# Side-chain changes in a nanobody against a PqqD family protein

The nanobody covers a mixed surface on its target, a bacterial PqqD family protein: a strand, the short loop that follows it, and neighbouring helices where acidic side chains lie among hydrophobic ones.

Target sequence: MKPVIDLNAVCEKSPDVIAREIEDEILIVPLVAGIGDADDELYTLNETGQAIWQALDGRRTLNEVAALLAEEFDAPLDEVNTDVLGFTVELTGRGILVAKS

Starting nanobody sequence: EVQLLESGGGEVQPGGSLRLSCAASGFTFSRSDMSWYRQAPGKQREWVSTISKWGTTKYAESVKGRFTISRDNAKNTLYLQMSSLRAEDTAVYYCARRINFVRPEADDDDNFVWGQGTLVTVKP

Here is the predicted structure of the unmutated complex.
């Protein structure tokens, strides 16, 4: 049974991926089988996803991450909460992020 | 449905300016990260600039300080203000959108929609 991801969760980047910044995107390289939808796939993040990725530190809750991003980008907090949660759910489903609870 | 229509291209002298527009329809523009790309004859398409749905901007080094990306969410329009144009800026300029946070790198078509392009010619 996997943990429920909500805004009180703490998530960290999987130790089994590496991320490389290439001009307009971040390239995520799985280091082991079982990460992502298929073996040997590389992944990219859109610009919003890159901002969330860079703010995840494995210590802050998703609430706290969203609050920092909303202030930094002068964006509505409820929209940023939705984006941070959606990003986190999507990437934990692929094993690229890991919930710490 | 998803449609991107670029306009504003034309001929300009070196050092001149142009503003490109991209009219968007068929998706929620305000919730999409948007980019400009360009392709010179015989070359690969290259990234120019991106603006996120939160307003974060990034630029390729070759255009930084000369080009400004912006968006008007009320008009569903993306802009590229180009200044100090050079001959090497001659290209067809494309508007592009991407909505998913993450995609497989090999699957270019899922989240990229391209316009038909608008030609910018900077005379030598």
């Amino acid at each position: 049974m996997k943990p429920v991801i909500d805004l009180n969760a703490v998530c960290e980047k999987s130790p089994d991926v590496i991320a490389r910044e290439i001009e307009d995107e971040i390239l995520i390289v799985p280091l082991v089988a079982g990460i992502g939808d298929a073996d040997d796939e590389l992944y990219t993040l859109n610009e919003t996803g890159q901002a969330i990725w860079q703010a995840l530190d494995g210590r802050r809750t998703l609430n706290e991450v969203a609050a920092l991003l909303a202030e930094e980008f002068d964006a509505p907090l409820d929209e940023v909460n939705t984006d941070v949660l959606g990003f986190t759910v999507e990437l934990t489903g692929r094993g690229i992020l890991v919930a710490k609870s | 449905e998803v449609q991107l229509l670029e306009s504003g291209g034309g001929e300009v002298q070196p050092g001149g300016s142009l503003r490109l527009s991209c009219a968007a329809s068929g998706f929620t523009f305000s919730r999409s990260d948007m980019s400009w790309y360009r392709q010179a004859p015989g070359k690969q398409r290259e990234w120019v600039s991106t603006i996120s749905k939160w307003g974060t901007t990034k630029y390729a080094e070759s255009v930084k300080g000369r080009f400004t990306i912006s968006r008007d969410n009320a008009k569903n329009t993306l802009y590229l203000q180009m200044s100090s144009l050079r001959a090497e800026d001659t290209a067809v300029y494309y508007c592009a959108r991407r909505i998913n946070f993450v995609r497989p790198e090999a699957d270019d078509d899922d989240n990229f929609v391209w316009g038909q392009g608008t030609l910018v010619t900077v005379k030598p």

Every structure and every effect on binding here is a computed prediction, with nothing measured. Residues are numbered sequentially along each chain, without an antibody numbering scheme. Each variant makes one change to the nanobody and is compared with the parent sequence, meaning the best design up to that point.

## D33N

Should D33N be kept, cut or regarded with indifference? It should be cut, because predicted binding worsens greatly.

In CDR1, D33 rests against target N46 and hydrogen-bonds to the backbone of target E47 and T48, as well as to the T48 side chain. The variant cannot be placed reliably on the target. Asparagine has nearly the same shape as aspartate, which suggests that the negative charge matters.

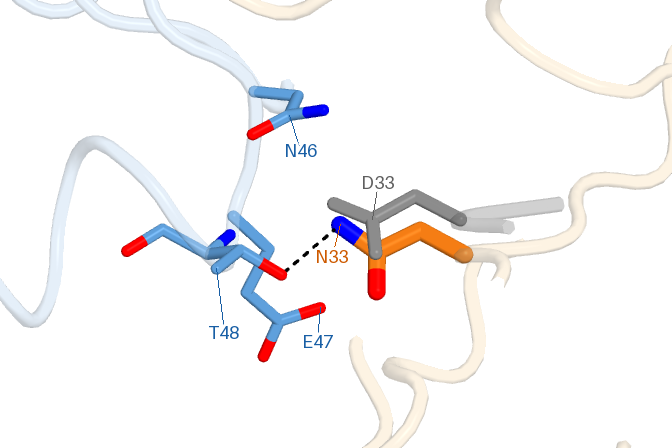
D33N is shown by target N46, E47 and T48, with the old side chain gray, the new one orange and the target's residues blue. Here and below, any dashes link polar atoms that lie close in one sampled model; the text follows the consensus of the predictions, so the two can differ.

## D33G

What does D33G mean for binding? Predicted binding is sharply reduced.

Glycine removes the side chain altogether, and no dependable complex emerges. Target E47 and T48 begin a helix, where exposed backbone NH groups generally welcome a carboxylate. The nanobody's aspartate probably caps this helix end, which glycine cannot do.

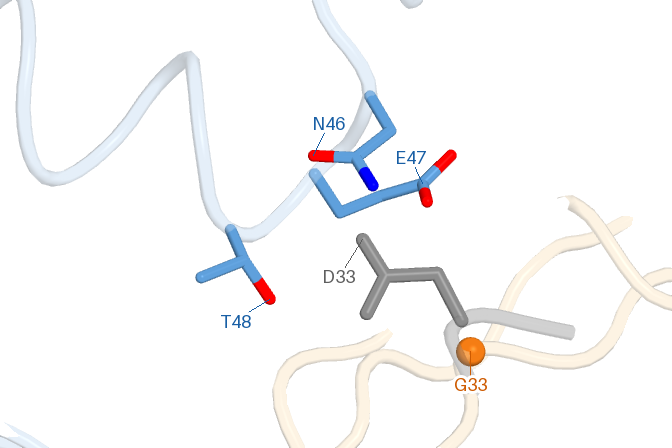
D33G is shown by target N46, E47 and T48.

## S52Y

Is S52Y a downgrade from the parent sequence? Yes, it is a predicted downgrade.

The small S52 of CDR2 lies against target E47, as do the nanobody's T50 and K58. With tyrosine, the binding arrangement becomes uncertain. A plausible reading is that the ring is too large for this crowded spot.

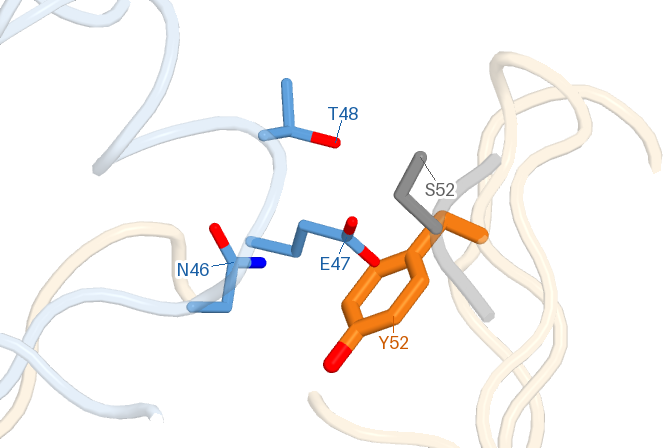
S52Y is shown near target N46, E47 and T48.

## V102N

Does V102N impair binding? Yes, modelled binding is impaired.

V102 in CDR3 nestles among target Y43, L45, E90 and L91, a largely hydrophobic group. The variant's placement is too uncertain to describe, but burying a polar amide here would likely cost favourable interactions with water.

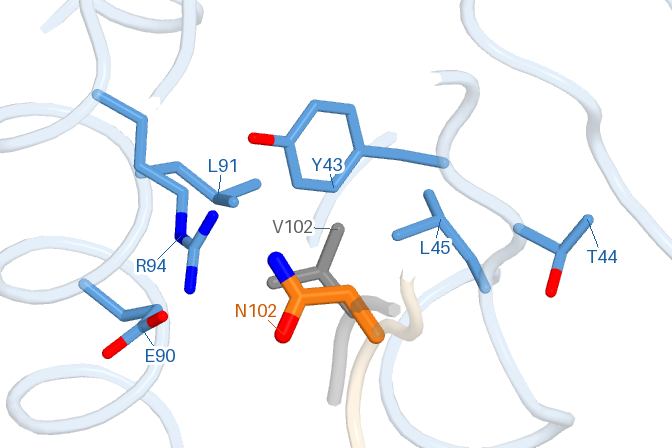
V102N is shown among target Y43, L45, E90, L91 and R94.

## W54I

Does W54I favour binding or disfavour it? The prediction is that it strongly disfavours binding.

W54 in CDR2 fills a broad pocket lined by target T48, A51, I52, L69, F73, A75 and V80, and it also touches and hydrogen-bonds to target D83. The isoleucine variant finds no convincing fit. Although hydrophobic, isoleucine is presumably too small to span the pocket, and its side chain has no hydrogen-bond donor.

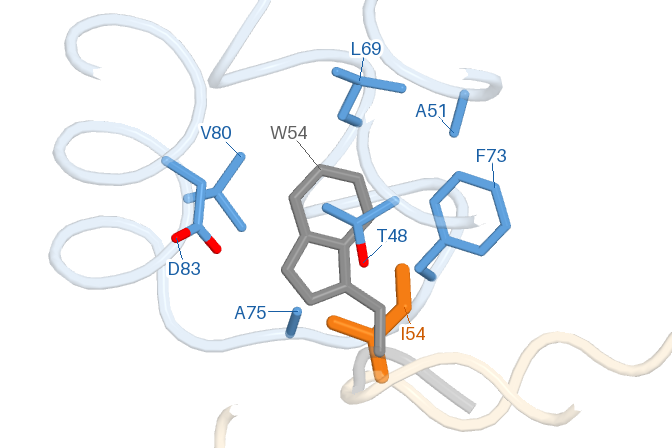
W54I is laid onto the parent's pose, near target T48, L69, F73, V80 and D83.

## S52H

Does binding drop with S52H? Yes, computed binding drops.

Histidine replaces the serine beside target E47, and the complex is again poorly defined. Both rings tried here fare worse than serine, which supports the inference that space is limited.

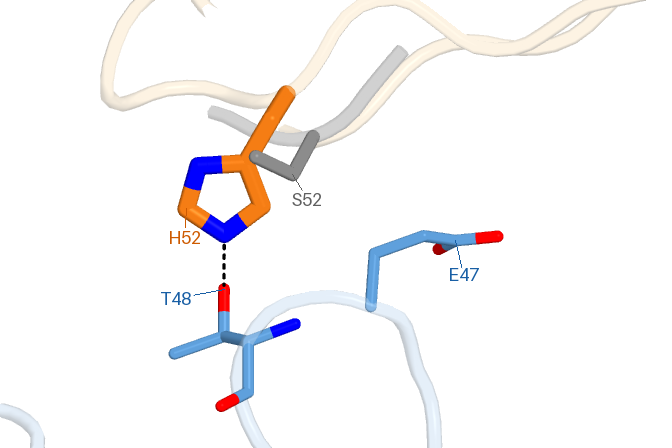
S52H is shown beside target E47 and T48.

## W54L

What is the call on W54L: keep, cut or indifferent? Cut, since predicted binding is far worse.

Leucine branches differently from isoleucine, yet it too leaves the nanobody without a trustworthy position. Neither aliphatic shape seems able to replace a flat indole that reaches both target F73 and D83.

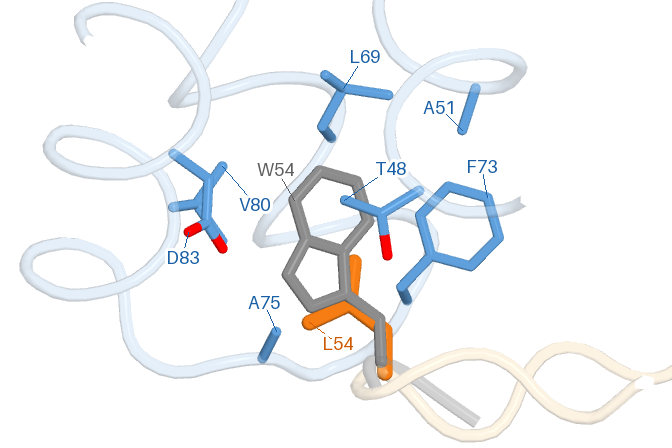
W54L is laid onto the parent's pose, near target T48, L69, F73, V80 and D83.

## R103T

What is the consequence of R103T for binding? Predicted binding is essentially unaltered.

R103 in CDR3 pairs with target T44 through a hydrogen bond between the two backbones, and threonine preserves it. A main-chain contact can survive a very different side chain, which may explain the tolerance. The parent sequence stays as it is.

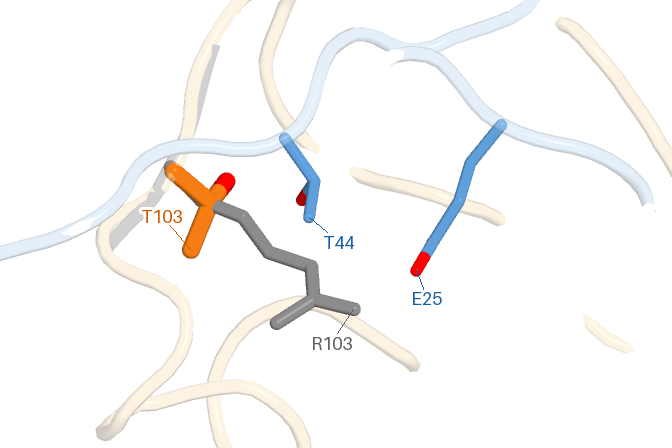
R103T is shown with target E25 and T44.

## W54K

Should W54K count as a step down from the parent sequence? Yes, it is a large step down in the prediction.

Lysine could in principle pair with target D83, tryptophan's hydrogen-bond partner, but no reliable complex results. Taken with isoleucine and leucine, this suggests that the pocket needs broad ring packing, perhaps together with the hydrogen bond.

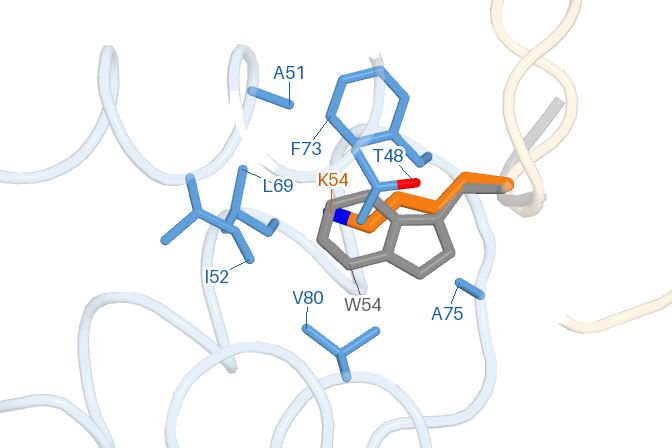
W54K is laid onto the parent's pose, near target T48, I52, L69, F73 and V80.

## V102A

Does V102A weaken binding? No, modelled binding is left about intact.

Alanine gives up valine's packing against target Y43, L45, E90 and L91, while its backbone hydrogen-bonds to target R94. Elsewhere, nanobody F101 gains contact with target E90, and nanobody R98 loses its bond to the backbone of target L45. These gains and losses may offset each other. Valine stays in the parent sequence.

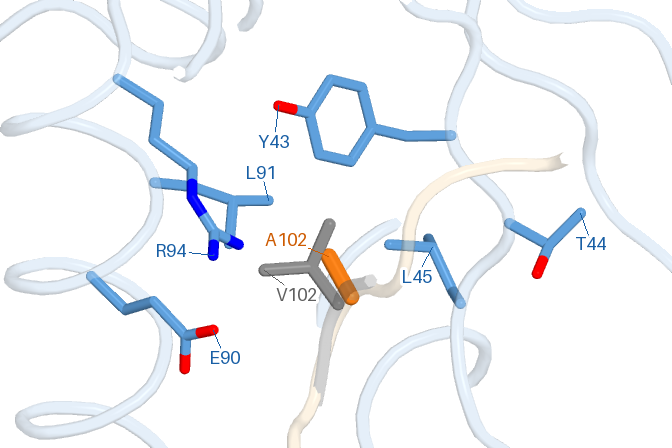
V102A is shown among target Y43, L45, E90, L91 and R94.

## R103A

Does R103A help binding or hinder it? It helps predicted binding, and A103 joins the parent sequence.

Alanine makes the same backbone bond to target T44 as arginine and threonine, so the contacts do not explain the gain. Loss of the positive charge is unlikely to be the whole reason, because threonine removes it too.

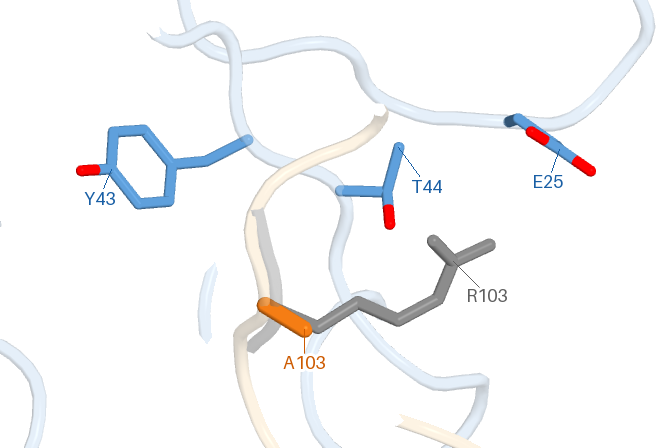
R103A is shown with target E25, Y43 and T44.

## F101L

Does binding fall with F101L? Yes, it is predicted to fall.

F101 in CDR3 lies against target T48, D83, G86 and F87. Leucine keeps the backbone bond to target N46 and touches target T48, G49 and F87, but no longer reaches D83 or G86. Packing also disappears between nanobody K53 and target D83, and between nanobody V102 and target R94. The aromatic ring appears to cover this helical surface better.

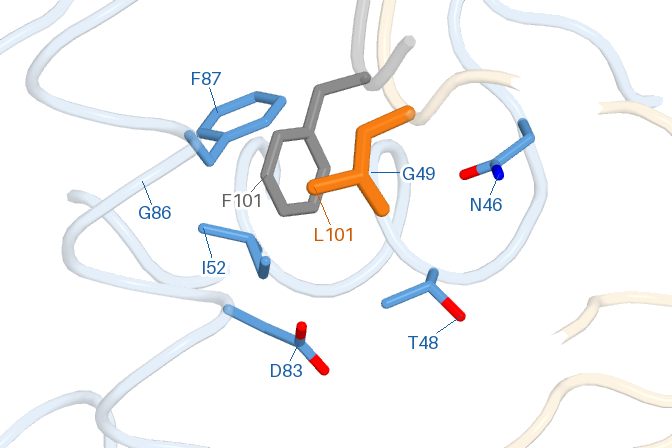
F101L is shown among target N46, T48, G49, D83, G86 and F87.

## D33L

Is D33L a change to keep, to cut or to shrug at? It is one to cut, as computed binding worsens severely.

Leucine's side chain cannot reproduce aspartate's hydrogen bonds to target E47 and T48, and the variant has no well-defined placement. With glycine, an amide and a hydrocarbon all faring far worse, the carboxylate is the likely requirement.

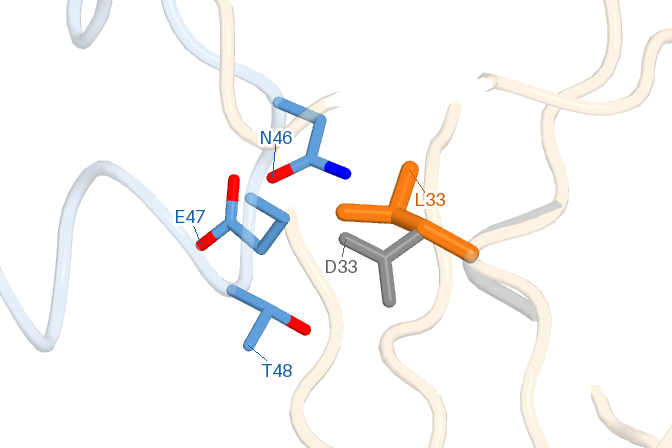
D33L is laid onto the parent's pose, by target N46, E47 and T48.

## V102N alongside A103

How does V102N affect binding now that the parent sequence carries A103? Predicted binding is again reduced.

Valine touches target Y43, L45, E90, L91 and R94. Asparagine retains only the Y43 packing and adds a hydrogen bond to R94, while nanobody E105 loses contact with target T44. Since alanine is tolerated despite losing packing, the penalty probably comes from placing a polar group against a hydrophobic patch.

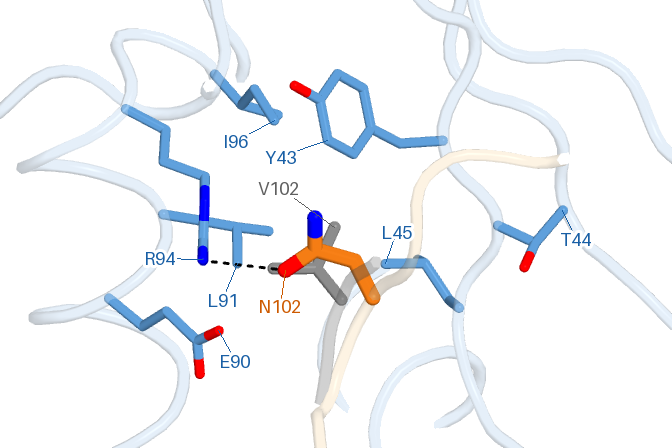
V102N is shown among target Y43, L45, E90, L91, R94 and I96.

## R98S

Is R98S a downgrade from the parent sequence? No, it is a predicted upgrade and is carried forward.

R98 in CDR3 hydrogen-bonds to target T44 and the backbone of T44 and L45, and it leans on target T44 and N46. Serine instead hydrogen-bonds to N46. A short side chain may be less costly to hold in place and strip of water than a long, charged one, even though it touches less of the target.

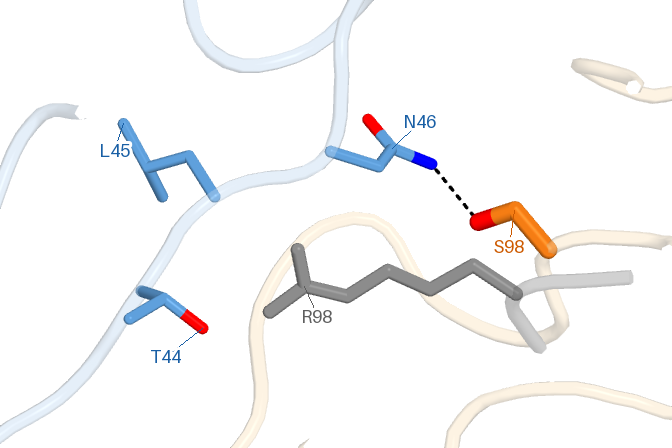
R98S is shown by target T44, L45 and N46.

## D108Y

Does D108Y favour binding or disfavour it? It favours modelled binding, so Y108 enters the parent sequence.

D108 in CDR3 hydrogen-bonds to target T44 but sits close to the like charge of target E25. Tyrosine trades that bond for packing against T44 and removes the charge. Relief of repulsion, the new packing or both could account for the gain.

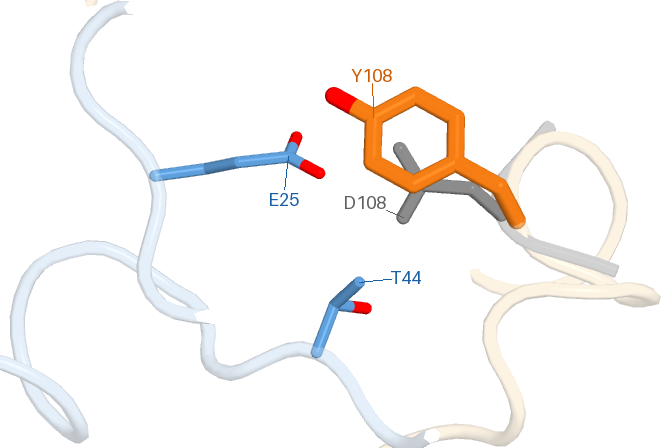
D108Y is shown with target E25 and T44.

## E105V

Does binding drop with E105V? No, predicted binding climbs, and V105 is retained.

E105 in CDR3 touches target L27, L42 and T44. Valine keeps the backbone pairing with target L42 and settles against L42 and Y43. The backbones of nanobody F101 and V102 gain hydrogen bonds to target E90, which F101 now also rests against. Nanobody K58 loses its bond to target Q50, and nanobody A103 loses a bond to target T44 while keeping their backbone pairing. Valine's preference for extended conformations may help seat the loop along the target strand.

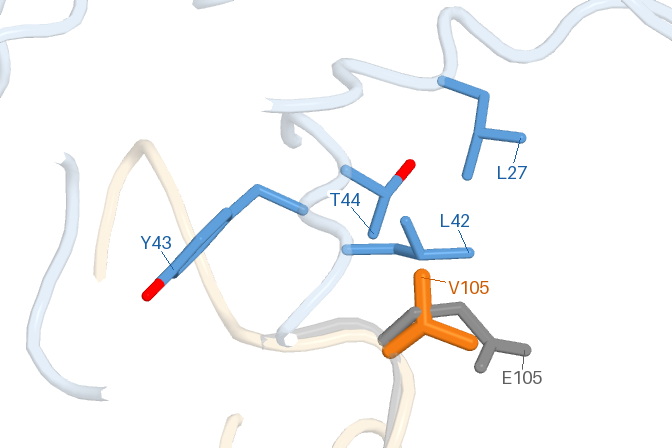
E105V is shown by target L27, L42, Y43 and T44.

## A103H

Does A103H impair binding? Yes, computed binding is impaired, so alanine stays.

Histidine preserves the backbone pairing with target T44, but nanobody F101 and V102 lose their backbone bonds to target E90. Nanobody D107 also moves away from the like charge of target E41, apparently without compensating. The ring may shift the loop, although its own contacts do not show how.

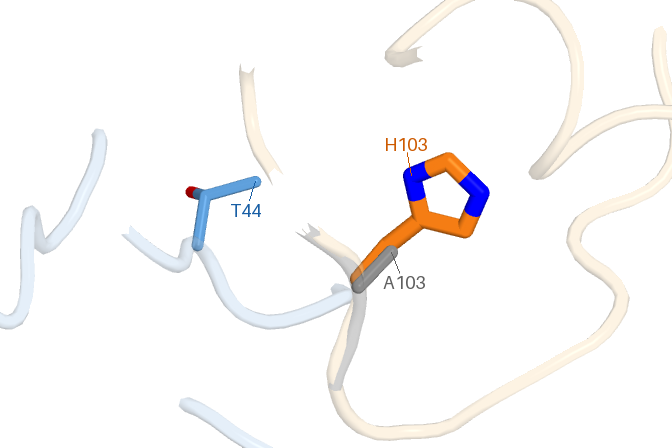
A103H is shown beside target T44.

## R98S, R103A, E105V and D108Y together

The best design overall combines these four CDR3 changes, and its predicted binding is far better than that of the starting nanobody. Its interface is modelled with confidence.

Final nanobody sequence: EVQLLESGGGEVQPGGSLRLSCAASGFTFSRSDMSWYRQAPGKQREWVSTISKWGTTKYAESVKGRFTISRDNAKNTLYLQMSSLRAEDTAVYYCARSINFVAPVADYDDNFVWGQGTLVTVKP

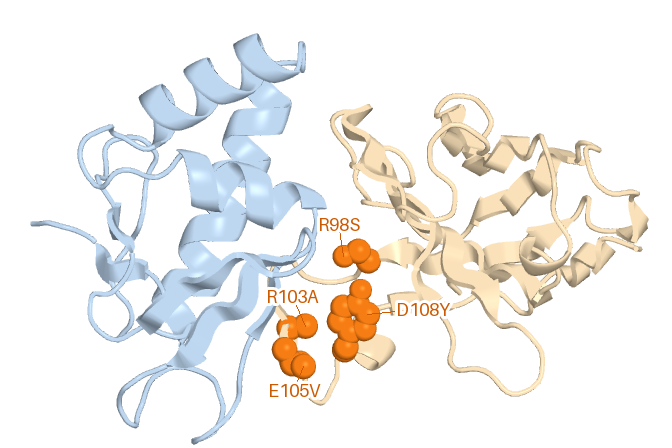
The whole final complex shows the target in pale blue and the nanobody in pale orange, with the side chains that differ from the start as orange spheres.

## What this target wants from a binder

The predictions most strongly favour two nanobody anchors: aspartate at 33, against the helix that begins at target E47 and T48, and tryptophan at 54, in the pocket beside target F73 and D83. Every replacement tried at either position brings a large predicted loss. Around them, nanobody R31, K53 and K58 form salt bridges with the target's acidic E79, D83 and E47, though no variant tests their importance.

In CDR3, the predictions favour a backbone that pairs with target L42, T44 and N46. The preferred nanobody side chains are an aromatic phenylalanine at 101, a small nonpolar residue at 102, alanine at 103 and valine at 105. Neutral serine at 98 and tyrosine at 108 also outperform the charged residues they replace.

The choices to avoid, on these predictions, are bulky rings at nanobody position 52, leucine at 101, a polar amide at 102, histidine at 103 and an acidic residue at 108 near target E25. Charge seems most useful where the target offers a closely matched partner, while compact, neutral side chains tend to suit the stretch along its strand.